Designing a minibinder for a Tunicatimonas protein

The target is a nucleotidyltransferase domain-containing protein from Tunicatimonas.

Target sequence: MPLTNLLTSLLQKALPQIQAIYLFGSIAQGQSTPESDVDIAILCPERLEPLHRWNLAQQLARELHRDVDLIDLQQASTVMRFQVVSTSERIYTQDENKMAWWELQVYQLYLTLNDDRKPILDEIKKTGTIYGR

Starting binder sequence: SKELKKELKKIMKRLWVKFLGGDEDDFEEFFNKNVDDPDDFEEILKFLKKFLKIFKEFFKRLR

In silico complex, binder last:
């Protein structure tokens, strides 16, 4: 069974409401070996409790015989969401159209984040100081 | 709705220019080649999925 099919099956069983699964890192870049870590990002309707996320990552590691890094996209920063969306392989989605829209919003938010930081940089140039931000 | 479809096209055009460095006229040409009826939401979503694949390929090459 391909790794992606096994991973999707395990995650759908553990999280029946899962909306998307992404593989990123060395596996997504085609640079993996059988010993490579598995970098996974997931999206659910609700954030995962920290202990639940840790237990799930440990369960996946046991089933896959590899270390697993599991990111909850509900709790990820805009920068992290952008990195996952732009560099990863989406191996599962519950709704292709909703996830396409969600991904577009990630890109738009990332662009907006960069624009919002520009006035702060201009102010530093004018005054040479930064007040406690 | 018509407003959502216009918003989607507008967002994609902004990303094309800001991230890909593309010309707005080239985006319009690409959009028009792939979307026969811009009022058809399913065609817009199909185009969005194609656009996102191009975007991902661009970022893969930057690594």
């Amino acid at each position: 069974m391909p790794l992606t099919n096994l991973l999707t099956s395990l995650l759908q069983k553990a999280l029946p409401q899962i909306q998307a699964i992404y593989l990123f890192g060395s596996i997504a870049q085609g640079q993996s070996t059988p010993e490579s870590d598995v970098d996974i990002a997931i999206l659910c309707p609700e954030r995962l409790e920290p202990l639940h996320r840790w237990n799930l990552a440990q369960q996946l590691a046991r089933e896959l015989h590899r270390d697993v890094d599991l990111i909850d996209l509900q709790q990820a920063s805009t920068v992290m969401r952008f990195q996952v969306v732009s560099t990863s392989e989406r191996i599962y989605t519950q709704d292709e159209n909703k996830m396409a829209w969600w991904e577009l919003q990630v890109y738009q938010l990332y662009l907006t984040l960069n624009d919002d930081r520009k006035p702060i940089l201009d102010e530093i140039k004018k005054t040479g100081t930064i007040y406690g931000r | 709705s018509k407003e959502l479809k216009k918003e989607l096209k507008k967002i994609m055009k902004r990303l094309w220019v800001k991230f890909l460095g593309g010309d707005e006229d080239d985006f319009e040409e690409f959009f028009n080649k792939n979307v026969d009826d811009p009022d058809d939401f399913e065609e817009i979503l199909k185009f969005l999925k194609k656009f996102l694949k191009i975007f991902k390929e661009f970022f893969k090459r930057l690594r």

All structures and binding changes described here are computed predictions, not experimental observations.

What does Phe19Tyr + Leu48Arg + Phe59Trp do to the starting binder, our first baseline?

Result: Predicted affinity falls sharply, and the mutant is set aside. In the baseline, binder Phe19 lies against target Tyr110 and Leu111, Leu48 against target Ala100 and Leu104, and Phe59 against target Phe82, Ser86 and Tyr107. The mutant cannot be placed reliably. Adding a charge and larger rings to this mostly nonpolar surface may disrupt packing, but no single mutation can be blamed.

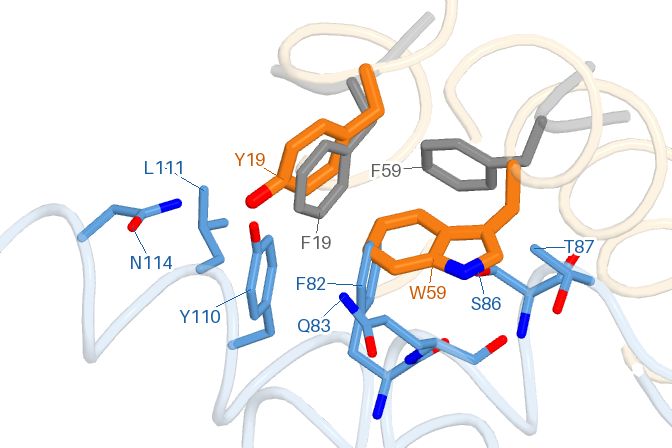
Phe19Tyr and Phe59Trp are overlaid on the baseline pose near target Phe82, Ser86, Tyr110 and Leu111, with old side chains gray, new ones orange and target residues blue. Dashes in these pictures mark polar contacts in a single prediction; the text goes by what most predictions agree on, which may be fewer bonds.

How does Leu4His + Phe19Leu + Lys60Ser + Arg63Gln fare?

Result: Predicted affinity rises, and this mutant becomes the baseline. In the binder's first helix, His4 gives up leucine's contact with target Trp101, while Leu19 keeps target Tyr110 and Leu111 and adds Tyr107. Binder Ser60 grazes target Ser86 and Thr87, where lysine had no lasting contact. Binder Arg63 only rested against target Gln29, whereas Gln63 hydrogen-bonds to it and also meets target Thr87. Any of these changes could contribute.

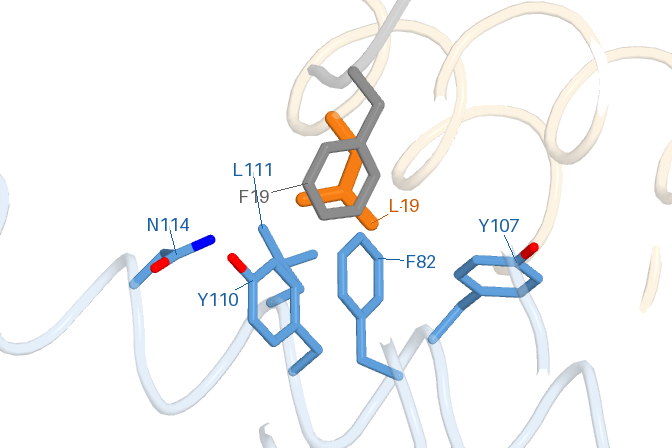
Phe19Leu is shown with target Tyr107, Tyr110 and Leu111.

What happens with Lys56Gln, in the binder's third helix?

Result: The mutant ranks worse, so lysine stays. Binder Lys56 contacts target Ser86 and hydrogen-bonds to the backbone of target Ser88. Glutamine keeps both interactions and adds a bond to the target's Val85 backbone, so the contacts alone do not explain the decline. Losing the positive charge may matter.

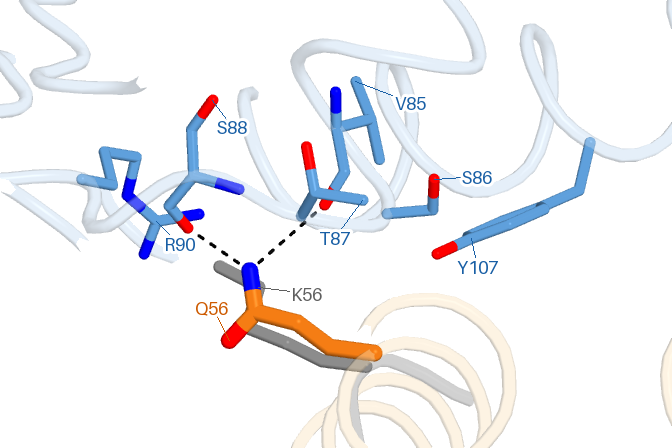
Lys56Gln appears beside target Val85, Ser86 and Ser88.

And Lys56Met at the same position?

Result: Predicted affinity decreases greatly, and the baseline stands. No dependable bound arrangement emerges. Methionine is long and flexible like lysine, but its side chain is uncharged and cannot donate a hydrogen bond to the target's Ser88 backbone, which suggests that a similar shape is not enough.

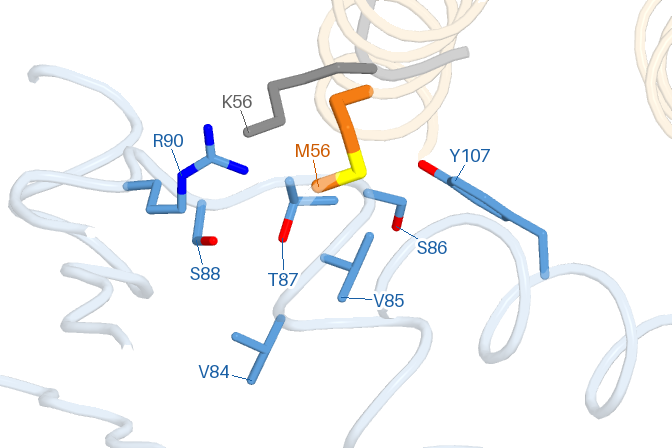
Lys56Met is overlaid on the baseline pose near target Val85, Ser86 and Ser88.

What is the effect of Leu8Gly, in the binder's first helix?

Result: The predicted effect is positive, and Gly8 is carried forward. Binder Leu8 sat against target Trp101 and Leu104, which glycine hardly reaches. Meanwhile, binder Phe41, Leu45 and Leu48 all gain contact with target Trp101, although binder Leu19 loses target Tyr107. Glycine usually destabilizes a helix, but here removing a side chain may let the third helix settle against the tryptophan.

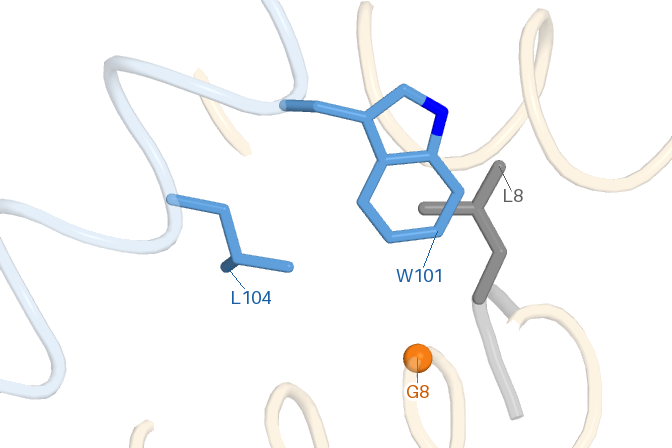
Leu8Gly is shown with target Trp101 and Leu104.

How does Phe51Leu + Leu52Ile + Phe59Tyr compare with this baseline?

Result: It ranks far worse and is dropped. Beforehand, binder Phe51 only brushes target Leu104, Leu52 fits against target Ala100, Glu103 and Tyr107, and Phe59 meets target Phe82, Ser86 and Tyr107. The mutant's placement is too uncertain to give new contacts. Isoleucine's branching near the backbone or tyrosine's hydroxyl might fit poorly, and shrinking position 51 might disturb the binder's own packing.

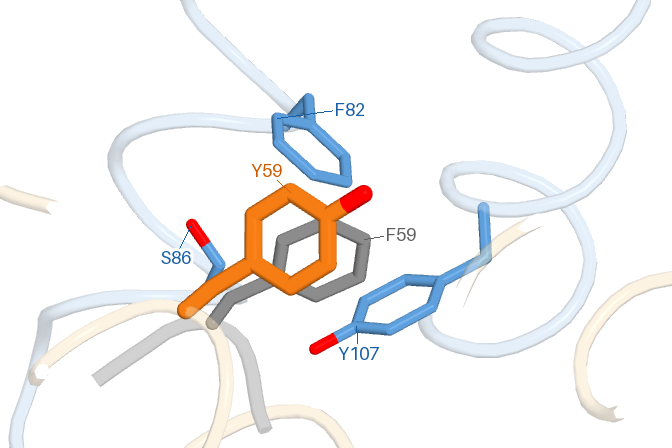
Phe59Tyr appears with target Phe82, Ser86 and Tyr107.

What follows from Phe41Tyr + Lys49Pro + Phe59Tyr + Arg61Ser, all in the third helix?

Result: Predicted affinity falls steeply, and none is kept. Binder Lys49 touched target Glu96 and hydrogen-bonded to Asn97, whereas Pro49 meets target Ala100 instead. Binder Tyr41 retains target Trp101, Tyr59 loses target Tyr107, and position 61 stays off the interface. Among other shifts, binder Lys56 loses its bond to the target's Ser88 backbone and gains a salt bridge to target Glu103, while approaching the like-charged target Arg90. Proline's tendency to break helices is a plausible cause, though it is not tested alone.

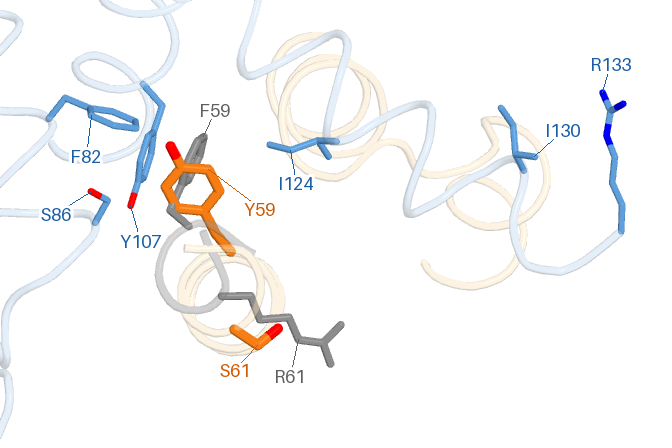
Phe59Tyr and Arg61Ser are shown with target residues including Phe82, Ser86 and Tyr107.

Where does Lys49Arg + Leu52Val + Phe55Met + Lys56Met rank?

Result: It underperforms in silico by a wide margin, leaving the baseline in place. There is no trustworthy model of this complex. The mutations alter the binder residue that bonds to target Asn97, shrink the binder's Leu52 and Phe55 against target Tyr107, and remove the donor to the target's Ser88 backbone. Lys56Met was very damaging alone and could suffice, so little can be concluded about the others.

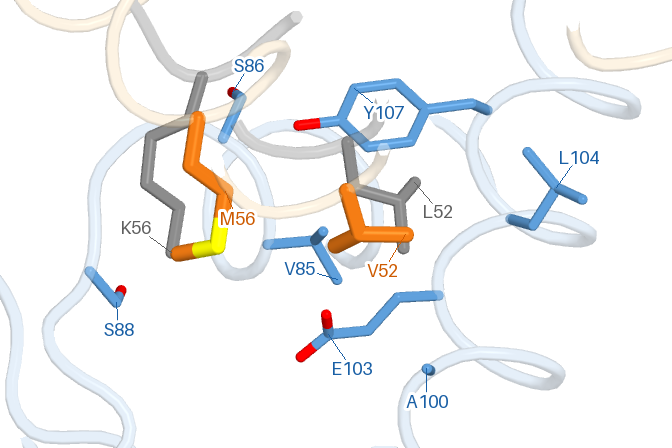
Lys56Met and Leu52Val appear near target Ser86, Ser88, Ala100 and Tyr107.

What does His4Met change?

Result: Predicted affinity is essentially unchanged, and His4 stays in the baseline. Methionine rests against target Trp101, which histidine only skims. However, binder Leu52 loses target Glu103, and binder Gln63 loses its hydrogen bond to target Gln29. The gain and losses may offset each other.

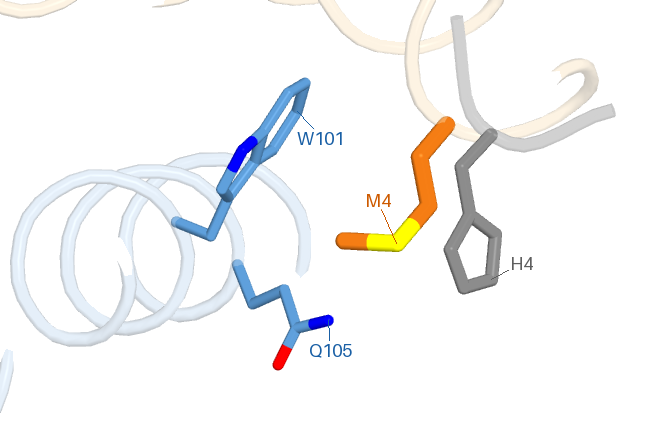
His4Met is shown beside target Trp101 and Gln105.

How about Leu45Met, in the third helix?

Result: Predicted affinity increases, and Met45 joins the baseline. Both side chains contact target Asn97 and Trp101. Elsewhere, binder Phe41 loses target Trp101, and the hydrogen bond from binder Gln63 to target Gln29 disappears. The contacts do not account for the gain, though unbranched methionine may adapt more comfortably to the same surface.

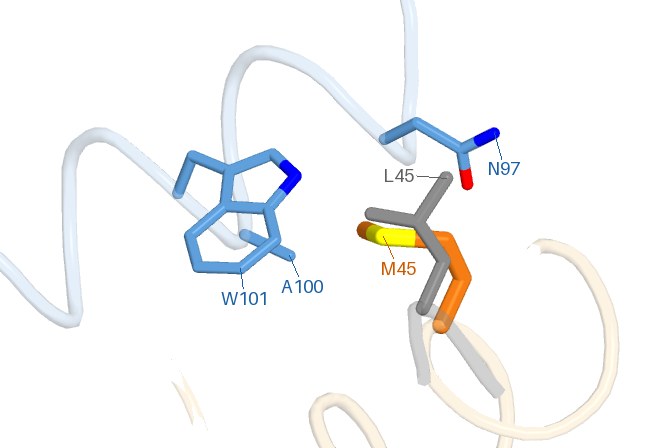
Leu45Met appears with target Asn97, Ala100 and Trp101.

What happens with His4Met + Leu19Met + Phe59Leu?

Result: This mutant outperforms the baseline in silico and replaces it. Binder Met4 again settles on target Trp101. Binder Leu19 was touching only target Leu111, whereas the longer Met19 also reaches target Phe82 and Tyr110. Binder Leu59 keeps target Phe82 and Tyr107 but leaves Ser86. In addition, binder Lys56 gains contact with target Thr87 and a bond to the target's Val85 backbone, while binder Leu52 trades target Glu103 for Leu104. His4Met was neutral earlier, which hints at the other mutations or the combination as the source of the gain.

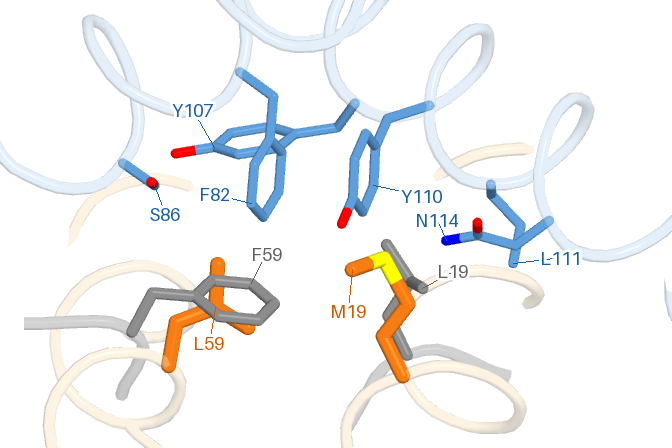
Leu19Met and Phe59Leu are shown with target Phe82, Tyr107, Tyr110 and Leu111.

How does the binder respond to Lys56Ile?

Result: The predicted effect is strongly negative, so Lys56 is retained. Isoleucine touches target Ser86 and Tyr107 but cannot make lysine's hydrogen bonds to the backbone of target Val85 and Ser88. Binder Leu59 also loses target Tyr107. As with methionine, a nonpolar side chain seems ill suited to these backbone groups.

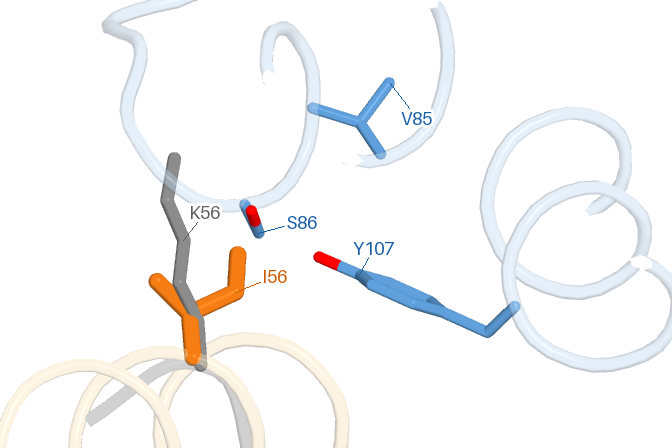
Lys56Ile appears near target Val85, Ser86 and Tyr107, with the baseline binder overlaid on the mutant's pose.

What does Phe55Leu do one position away?

Result: The mutant ranks about level, and Phe55 remains. Either side chain lies against target Tyr107, so an aromatic ring appears unnecessary. Binder Met19 loses target Phe82, and binder Lys56 loses target Thr87 and its bond to the Val85 backbone, without an evident net cost.

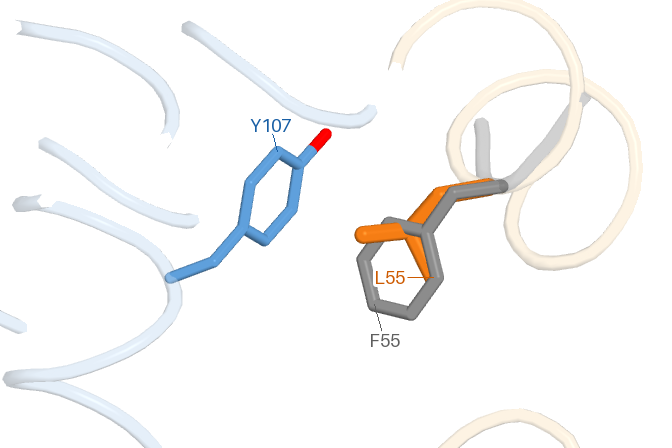
Phe55Leu is shown beside target Tyr107.

What comes of Glu42Leu, earlier in the third helix?

Result: The predicted effect is neutral, and the mutation is not adopted. Glutamate and leucine each make only glancing contact with target Asn97. The position is probably too peripheral for a swap from charged to nonpolar to matter much.

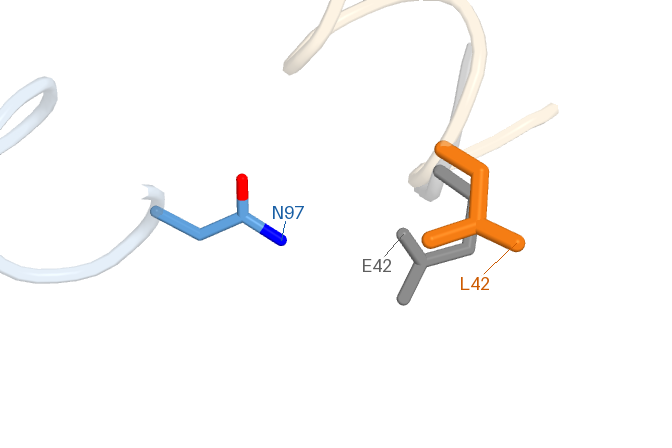
Glu42Leu appears next to target Asn97.

How does Leu48Ile compare?

Result: Predicted affinity holds roughly steady, so the baseline keeps Leu48. Both isomers cover target Ala100, Trp101 and Leu104, and binder Glu7 picks up a contact with that tryptophan. This nonpolar patch seems to accept either branching pattern.

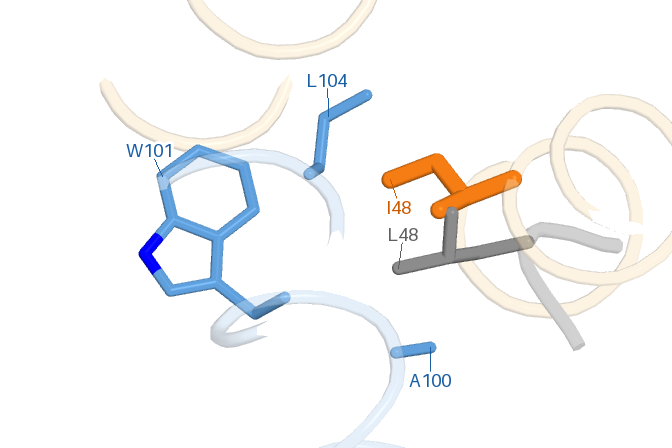
Leu48Ile is shown with target Ala100, Trp101 and Leu104.

What is the outcome of Asp25Glu + Phe55Leu + Lys56Arg?

Result: It performs much like the baseline in silico and is not carried forward. Binder position 25, in the second helix, has no lasting target contact either way, and Leu55 still meets target Tyr107. Binder Arg56 keeps only the bond to the target's Ser88 backbone, while binder Leu59 gains target Ser86. In this combination arginine can stand in for lysine, plausibly because both are positively charged hydrogen-bond donors.

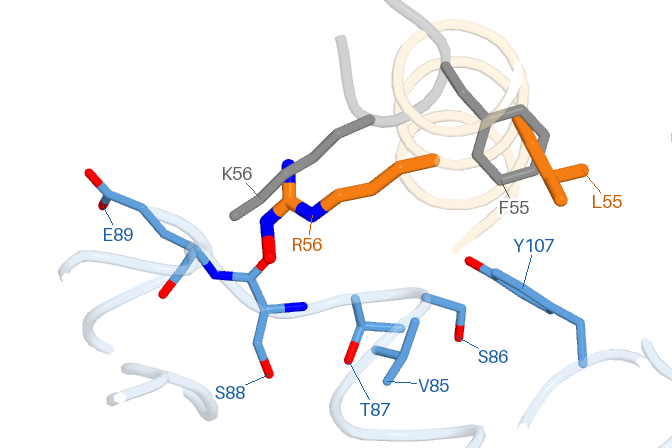
Lys56Arg and Phe55Leu appear with target Val85, Ser86, Ser88 and Tyr107.

What about Arg14Lys, in the first helix?

Result: Predicted affinity stays about the same, and Arg14 is kept. Arginine leans on target Leu111 and forms a salt bridge with target Asp115, while lysine preserves only the leucine contact. The bridge seems to add little, as is common when water competes for charged groups.

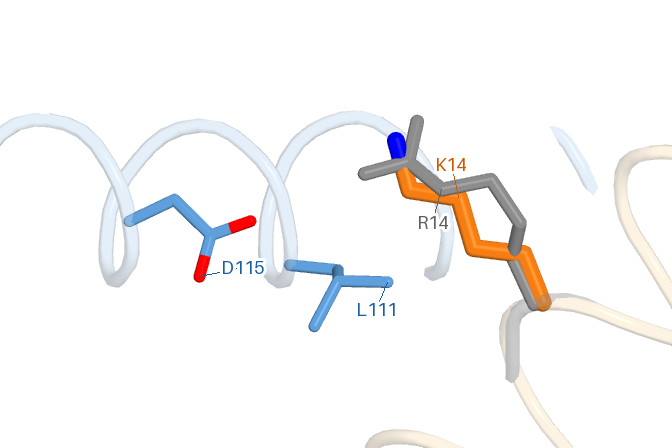
Arg14Lys is shown near target Leu111 and Asp115.

What does Gln63His do at the binder's C-terminus?

Result: The mutant ranks alongside the baseline, which keeps Gln63. Glutamine's faint contact with target Thr87 disappears with histidine. Binder Lys56 also loses that threonine, while binder Glu7 gains target Trp101. The terminal residue appears to contribute little in this setting.

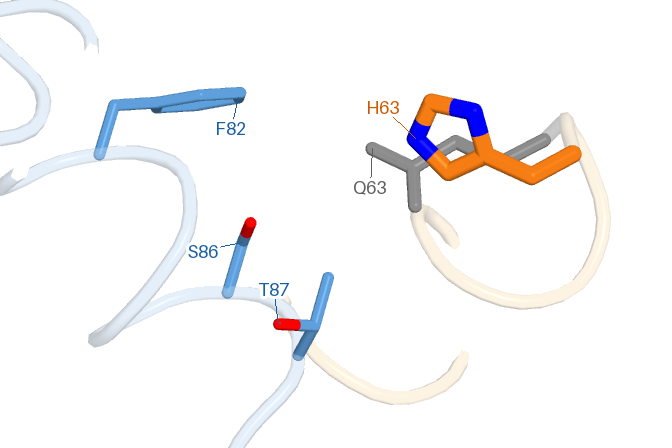
Gln63His appears with target Phe82, Ser86 and Thr87.

The best design overall is the one produced by His4Met + Leu19Met + Phe59Leu. Relative to the start, it carries Leu4Met + Leu8Gly + Phe19Met + Leu45Met + Phe59Leu + Lys60Ser + Arg63Gln. It ranks far better than the starting binder, and its interface is predicted with confidence.

Final binder sequence: SKEMKKEGKKIMKRLWVKMLGGDEDDFEEFFNKNVDDPDDFEEIMKFLKKFLKIFKEFLSRLQ

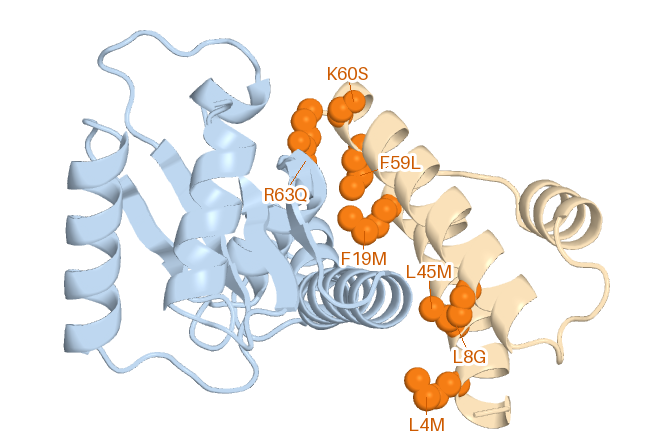
The whole final complex shows the target in pale blue and the binder in pale orange, with side chains that differ from the start as orange spheres.

The predictions favor a binder whose first and third helices present mostly nonpolar side chains to the target. In the first, Met4 covers target Trp101, Ile11 and Met12 meet target Leu104, Leu15 meets target Tyr107 and Leu111, and Met19 spans target Phe82, Tyr110 and Leu111. Binder Arg14 and Lys18 also rest on target Leu111. In the third, Leu48 and Leu52 cover target Ala100 and Leu104, while Leu52, Phe55 and Leu59 gather around target Tyr107. Glycine is favored over leucine at binder position 8 and methionine over leucine at 45, while isoleucine at 48 and leucine at 55 are tolerated.

The clearest polar preference is at binder position 56, where the predictions favor a long, positively charged donor that reaches the target's Ser88 backbone. Binder Lys49 supplies a hydrogen bond to target Asn97, though its value is never isolated. The substitutions tried at binder positions 14, 25 and 42 make little difference. Above all, the predictions argue against a nonpolar residue at 56. Arginine at 48, proline at 49, isoleucine or valine at 52, and tyrosine or tryptophan at 59 also merit caution, although each appears only alongside other mutations in poorly ranked mutants.